# Editing a nanobody against an Erysipelothrix acetyltransferase

The starting design was a 119-residue nanobody set against the helices and N-terminal strand of a GNAT-family acetyltransferase from Erysipelothrix, possibly one domain of that protein.

Target sequence: MITIQTTTIEQVLPIRHKAMYPDGPITLAQTEDDLHATHYGLFIDQQCLSVITAVDHDDTIQLRKFATLPSLQNQGYGSMLLSHVLSLYNGRIILNARTSKISYYKRFGFRQTNQTFTRNDIDYCIMEVLR

Starting nanobody: QVQLVESGGGLVQAGGSLRLSCAASGSISRIFMGGWYRQAPGKQRELVATIIYTGYTDYADSVKGRFTISRDNAKNTVYLQMNSLKPEDTAVYYCRHIYLAGGIGDLYWGQGTQVTVSS

Modelled complex:
Amino acid sequence: MITIQTTTIEQVLPIRHKAMYPDGPITLAQTEDDLHATHYGLFIDQQCLSVITAVDHDDTIQLRKFATLPSLQNQGYGSMLLSHVLSLYNGRIILNARTSKISYYKRFGFRQTNQTFTRNDIDYCIMEVLR
Amino acid sequence: QVQLVESGGGLVQAGGSLRLSCAASGSISRIFMGGWYRQAPGKQRELVATIIYTGYTDYADSVKGRFTISRDNAKNTVYLQMNSLKPEDTAVYYCRHIYLAGGIGDLYWGQGTQVTVSS
């Protein structure tokens, strides 16, 4: 049985690390927002497989650090997690999408904004959905 | 509790068309994601097409422009329209439905339907 629920930073960090920063220190997986953010995980048999973090900016929810274990990617787990988390919020929801992931997020109703930036040589577009 | 039944496979000449159907039995809510996969002899199962609850579709490069995935929400059925079929499309085609409600998800696979495209 697959379940999606809030979880702890201790569950989230290893998955972020393996999926997003496998060759770097685990500190790359942390954010300043983690202390006050809400963390979500997708679980099978109590094992966490996919994670996403929601940061509340008053009138906007920012989704960050969306990661699925590498061996389990492209099997719909991340999509289930993202869709469920989107259903929990109303109003404006944003995320910083790598340019290679823009088409993926469009599947869930996100649209590109005109806001772009580059960080650590990676190009991002801010994407948004109104719920 | 949910069973998926594929239909519409068979033997067809190259250039022909087939329409696969994948109907869900049971009292499950609407489909979160529908998908078609295929497996040729001696090969790994590969993704062919998906459709998610928002209506967005995605296709393997090898079938873009020839195959169309769609769904009928009232019938809990997902379809794959396959046009301009090639011998390389010969495989067992499997449907997969994903259901998601209230933070609980379930995945179901069909038993498969054979598609054979003769030259």

Numbering runs sequentially along each chain and follows no antibody scheme. The nanobody's F32 in CDR1 and its I98 and L100 in CDR3 gathered around target M80. In CDR2, Y53 hydrogen-bonded to target S83, while I52, T54, Y56 and D58 met target R107. Further along CDR3, G103 and G105 paired backbone to backbone with target I4 and I2.

All structures and outcomes here were computed, with each verdict resting on the score of a predicted interface and none on an experiment.

## 1. L100->W

With L100->W, the nanobody ranked far below the starting design. Leucine had rested against target M80, whereas the tryptophan mutant could not be placed reliably. The rigid double ring may have been too bulky for this spot on the helix.

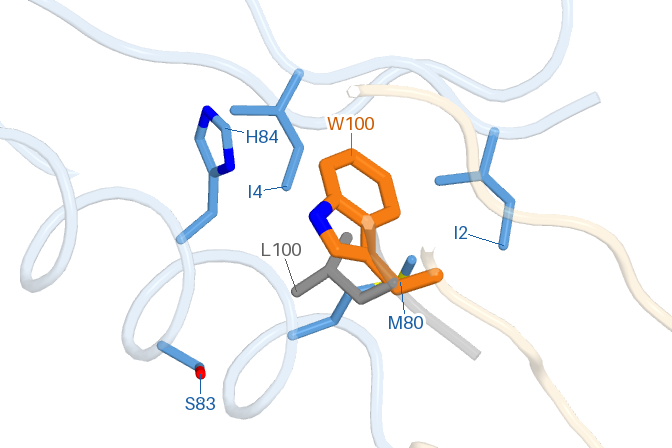
The L100->W edit, with the old side chain in gray, the new one in orange, and target I2, I4, M80, S83 and H84 in blue. The close-ups each come from a single predicted structure, whose polar contacts are dashed; the text goes by what most predictions agree on, which may be fewer bonds.

## 2. G103->F

Predicted affinity was lower after G103->F. The glycine backbone had hydrogen-bonded to target I4 and H84, and no dependable pose emerged with phenylalanine. Glycine allows backbone angles that other residues resist, so the edit may have strained CDR3 or crowded its approach to the target strand.

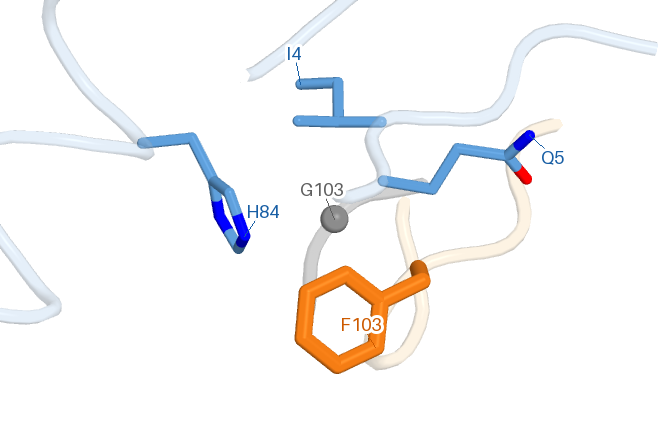
The G103->F edit beside target I4, Q5 and H84.

## 3. Y53->H and L100->I

The mutant carrying Y53->H and L100->I was inferior by the score. Nanobody Y53 had bonded to target S83 and L100 had touched target M80, but the new contacts were uncertain. Histidine has a shorter reach than tyrosine, and isoleucine branches closer to the backbone than leucine. Either change could have spoiled the fit.

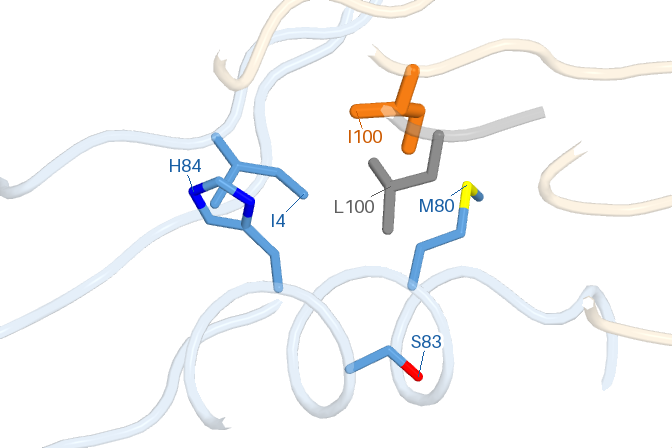
The L100->I edit with target I4, M80, S83 and H84.

## 4. F32->A and L107->E

Together, F32->A and L107->E gave a mutant predicted to bind more weakly. The F32 ring had covered target S79, M80 and S83, while L107 in CDR3 had leaned on target I2. Both edits removed hydrophobic surface, a plausible cause, though no trustworthy pose was obtained and their effects could not be separated here.

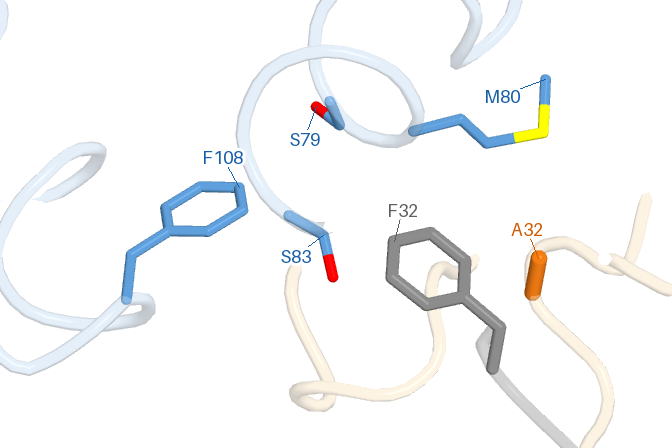
The F32->A edit near target S79, M80, S83 and F108.

## 5. F32->M

The modelled interface deteriorated sharply with F32->M. Phenylalanine's contacts with target S79, M80 and S83 gave way to an uncertain placement of the nanobody. Methionine is also hydrophobic, which suggested that the flat, rigid shape of the ring mattered too. The starting sequence remained the working design.

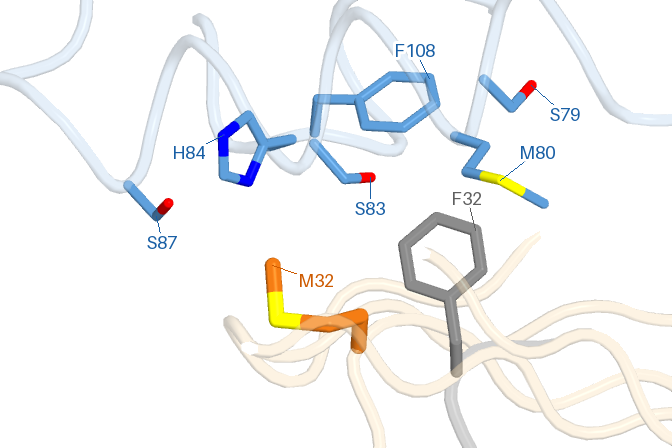
The F32->M edit among target S79, M80, S83, H84, S87 and F108.

## 6. M33->I

The M33->I mutant ranked higher and became the working design. Methionine at this CDR1 position had only grazed target S79, whereas isoleucine settled against target G76 and M80. A compact, branched side chain probably suited the space that glycine leaves on a helix surface.

Contacts shifted elsewhere too. In the nanobody framework, Y37 gained packing and a hydrogen bond with target Q75, and L47 reached target N74. Meanwhile, target R107 lost its backbone hydrogen bond to nanobody T54, along with its salt bridge and packing with D58. The benefit may therefore have reflected a broader reseating.

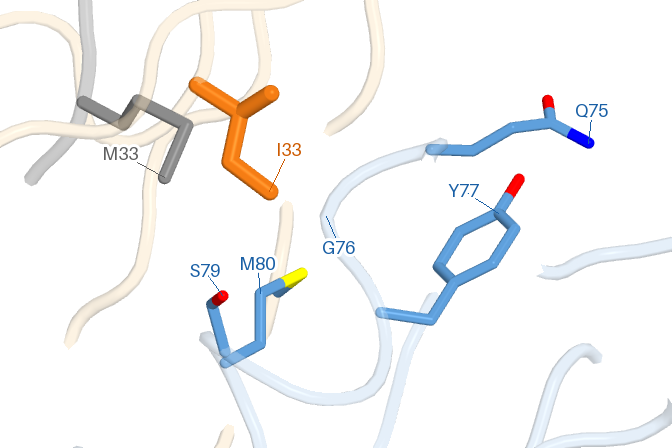
The M33->I edit facing target Q75, G76, Y77, S79 and M80.

## 7. F32->Y and L107->Y

Combining F32->Y with L107->Y lowered predicted affinity relative to the new working design. Nanobody Y32 kept no stable contact where phenylalanine had met target S79, M80 and S83. Y107 lay against target I2, which leucine had by then only brushed, and nanobody L100 gained contact with target I4. Those additions apparently did not make up for the loss on the helix.

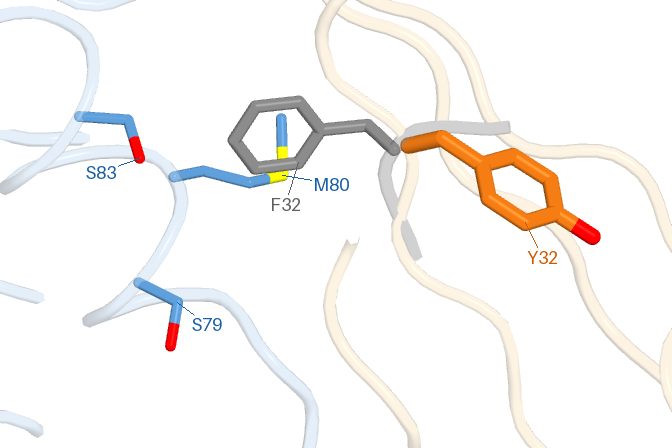
The F32->Y edit alongside target S79, M80 and S83.

## 8. F32->L

By the score, F32->L was far inferior. The working design had held its phenylalanine against target S79, M80 and S83, but the leucine mutant had no convincing pose. As with methionine, a nonaromatic hydrophobic side chain seemed unable to stand in for the ring.

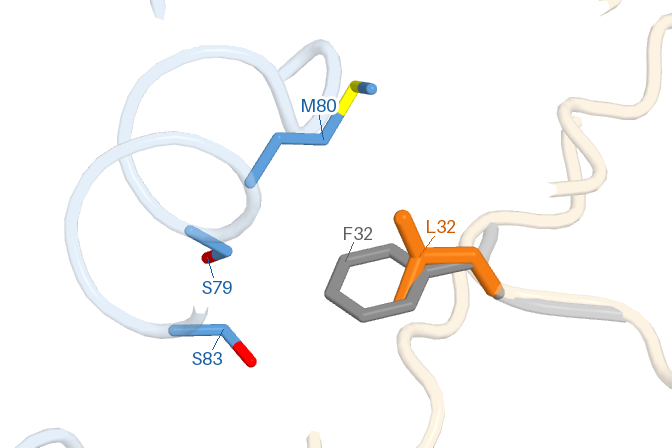
The F32->L mutant laid onto the earlier design's pose, with target S79, M80 and S83.

## 9. G103->P and G105->A

The pair G103->P and G105->A ranked much lower. Both nanobody positions kept their backbone hydrogen bonds to the target strand, and the new side chains added packing, proline on target H84 and alanine on target I2. However, nanobody I98 lost its contact with target I2.

These changes hardly explained so large a drop. Replacing two flexible glycines may have strained the loop, although neither edit was tested alone.

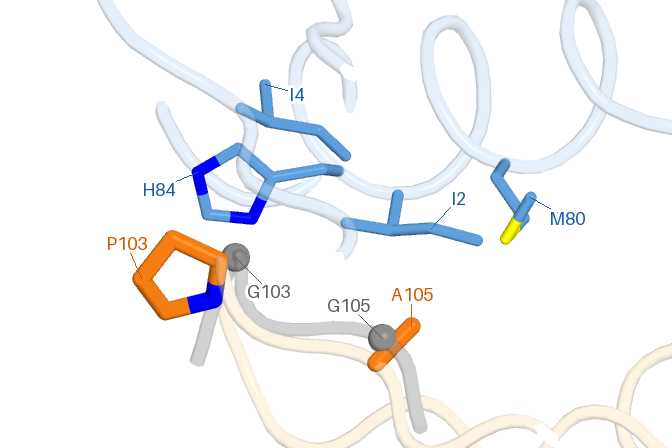
The G103->P and G105->A edits with target I2, I4, M80 and H84.

## 10. Y56->W

With Y56->W, the nanobody was predicted to bind more tightly, and the edit joined M33->I in the working design. Tyrosine in this CDR2 position had lain against target Y104 and R107. Tryptophan retained both and extended to target S103. Its broader ring probably covered more of the helix, where aromatic and arginine side chains offer favorable partners.

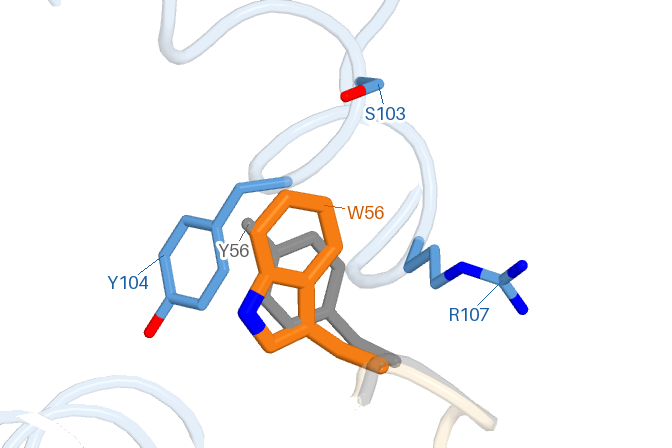
The Y56->W edit next to target S103, Y104 and R107.

## 11. F32->A

Made alone in the updated working design, F32->A reduced predicted affinity greatly. Phenylalanine had spanned target S79, M80 and S83, while alanine made no lasting contact. Its methyl group was presumably too short to reach the helix, and this time no second edit could share the blame.

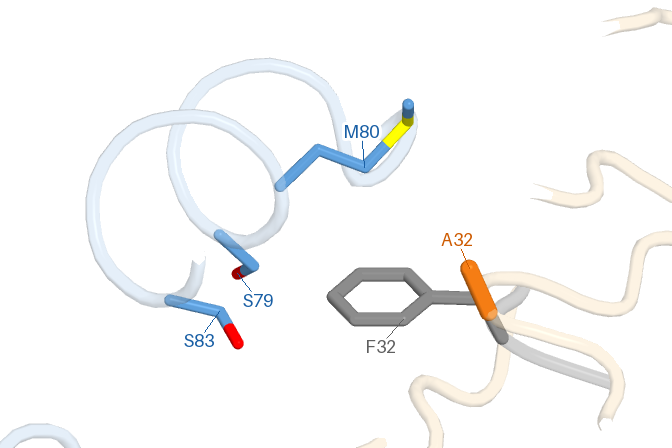
The F32->A edit opposite target S79, M80 and S83.

## 12. T54->D

The edit T54->D caused a large deterioration in the modelled interface. Threonine had nestled against target R107 and F108, with a hydrogen bond from its backbone to R107. Aspartate replaced these with a salt bridge to the same arginine. Nearby, nanobody I52 traded target S79 and F108 for G76, and nanobody Y53 lost its hydrogen bond to target S83. Pairing opposite charges seemingly could not repay this disturbance across CDR2.

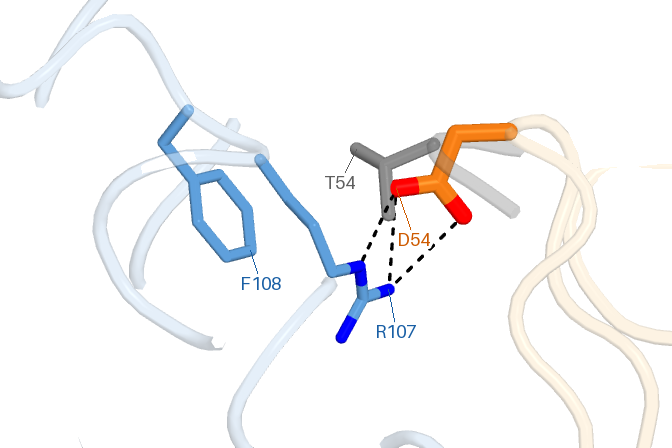
The T54->D edit beside target R107 and F108.

## 13. D58->N and L100->M

The mutant with D58->N and L100->M was superior by the score, and both edits were carried forward. Nanobody position 58 still touched target N74 and position 100 still touched target M80, while nanobody F32 lost contact with target S79.

The contacts did not account for the gain. A neutral amide may have suited position 58 once its salt bridge was gone, or flexible methionine may have fitted more comfortably against target M80. Neither edit could be credited individually.

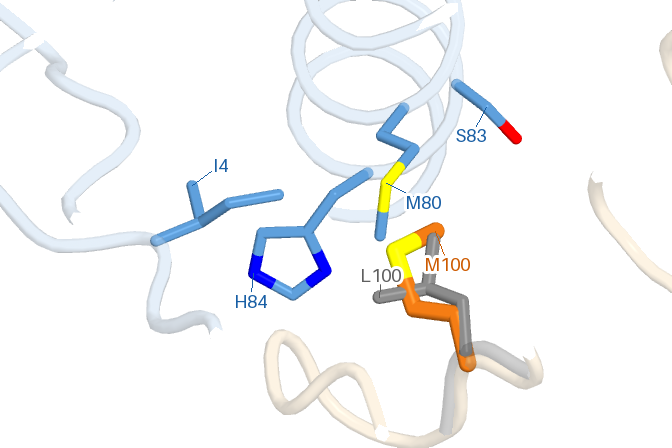
The L100->M edit near target I4, M80, S83 and H84.

## 14. F32->Y

On its own, F32->Y ranked far below the working design. Phenylalanine had pressed against target M80 and S83. Tyrosine kept the M80 contact and exchanged packing on S83 for a hydrogen bond. The size of the penalty was not obvious from this exchange, but the added hydroxyl may have been costly to bury or may have displaced the ring.

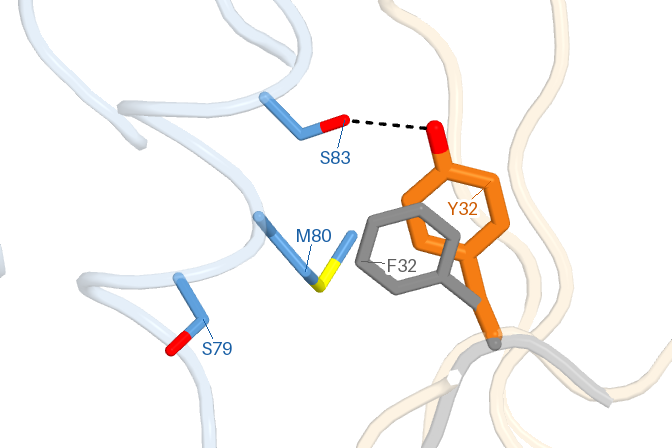
The F32->Y edit with target S79, M80 and S83.

## 15. L107->E

Predicted affinity was essentially unchanged by L107->E, and the working design kept its leucine. That leucine had contacted target I2, whereas glutamate only skimmed target Y77. Nanobody F32 also regained contact with target S79. Either the leucine contributed little, or the small adjustment elsewhere offset its loss.

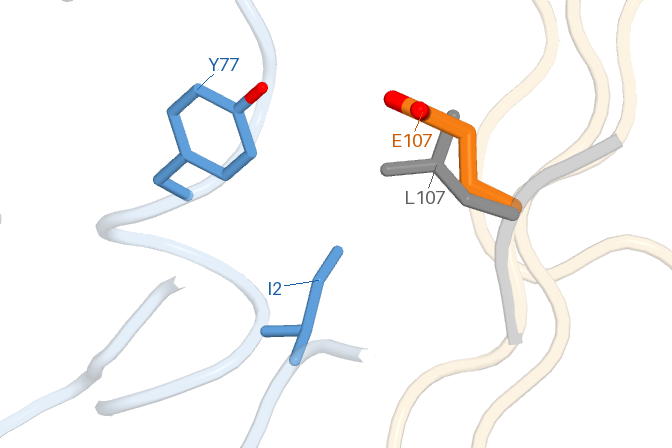
The L107->E edit near target I2 and Y77.

## The final design and what the target favors

The best design was mutant 13, which carried M33->I, Y56->W, D58->N and L100->M. It ranked far above the start, and its interface was predicted with confidence.

Final nanobody: QVQLVESGGGLVQAGGSLRLSCAASGSISRIFIGGWYRQAPGKQRELVATIIYTGWTNYADSVKGRFTISRDNAKNTVYLQMNSLKPEDTAVYYCRHIYMAGGIGDLYWGQGTQVTVSS

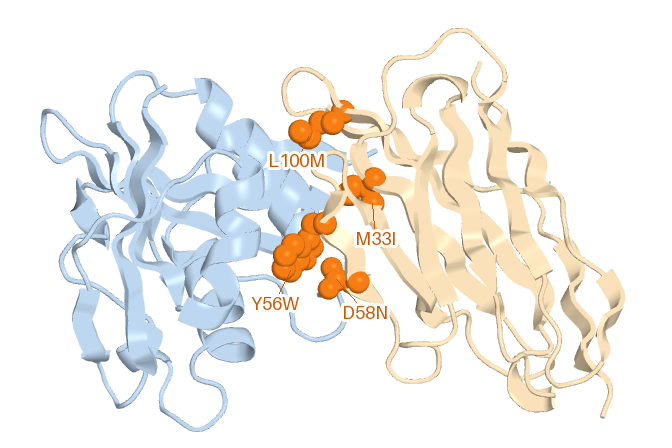
The whole final complex, with the target in pale blue, the nanobody in pale orange and the side chains that differ from the start as orange spheres.

The predictions favor a hydrophobic cluster around target M80, built from nanobody F32, I33, I98 and M100. Phenylalanine at 32 is the clearest preference, since alanine, leucine, methionine and tyrosine each ranked far lower as single edits. Position 33 favors compact isoleucine over methionine. Position 100 accommodates leucine or methionine, the latter tested only alongside N58, and disfavors tryptophan.

In CDR2, the predictions favor a broad aromatic at 56 against target S103, Y104 and R107, with threonine kept at 54 and the packing of I52 and Y53 preserved. Aspartate at 54 is best avoided despite the nearby arginine. Nanobody Y37, L47, T50, N58 and R96 hold the target loop at N74 and Q75 in the model, though of these only position 58 was varied.

In CDR3, the favored pattern keeps glycine at 103 and 105 for backbone pairing with the target strand, while position 107 tolerates glutamate. Across the site, the predictions favor preserving close packing and these glycines over trading them for an extra hydrogen bond, salt bridge or side-chain contact.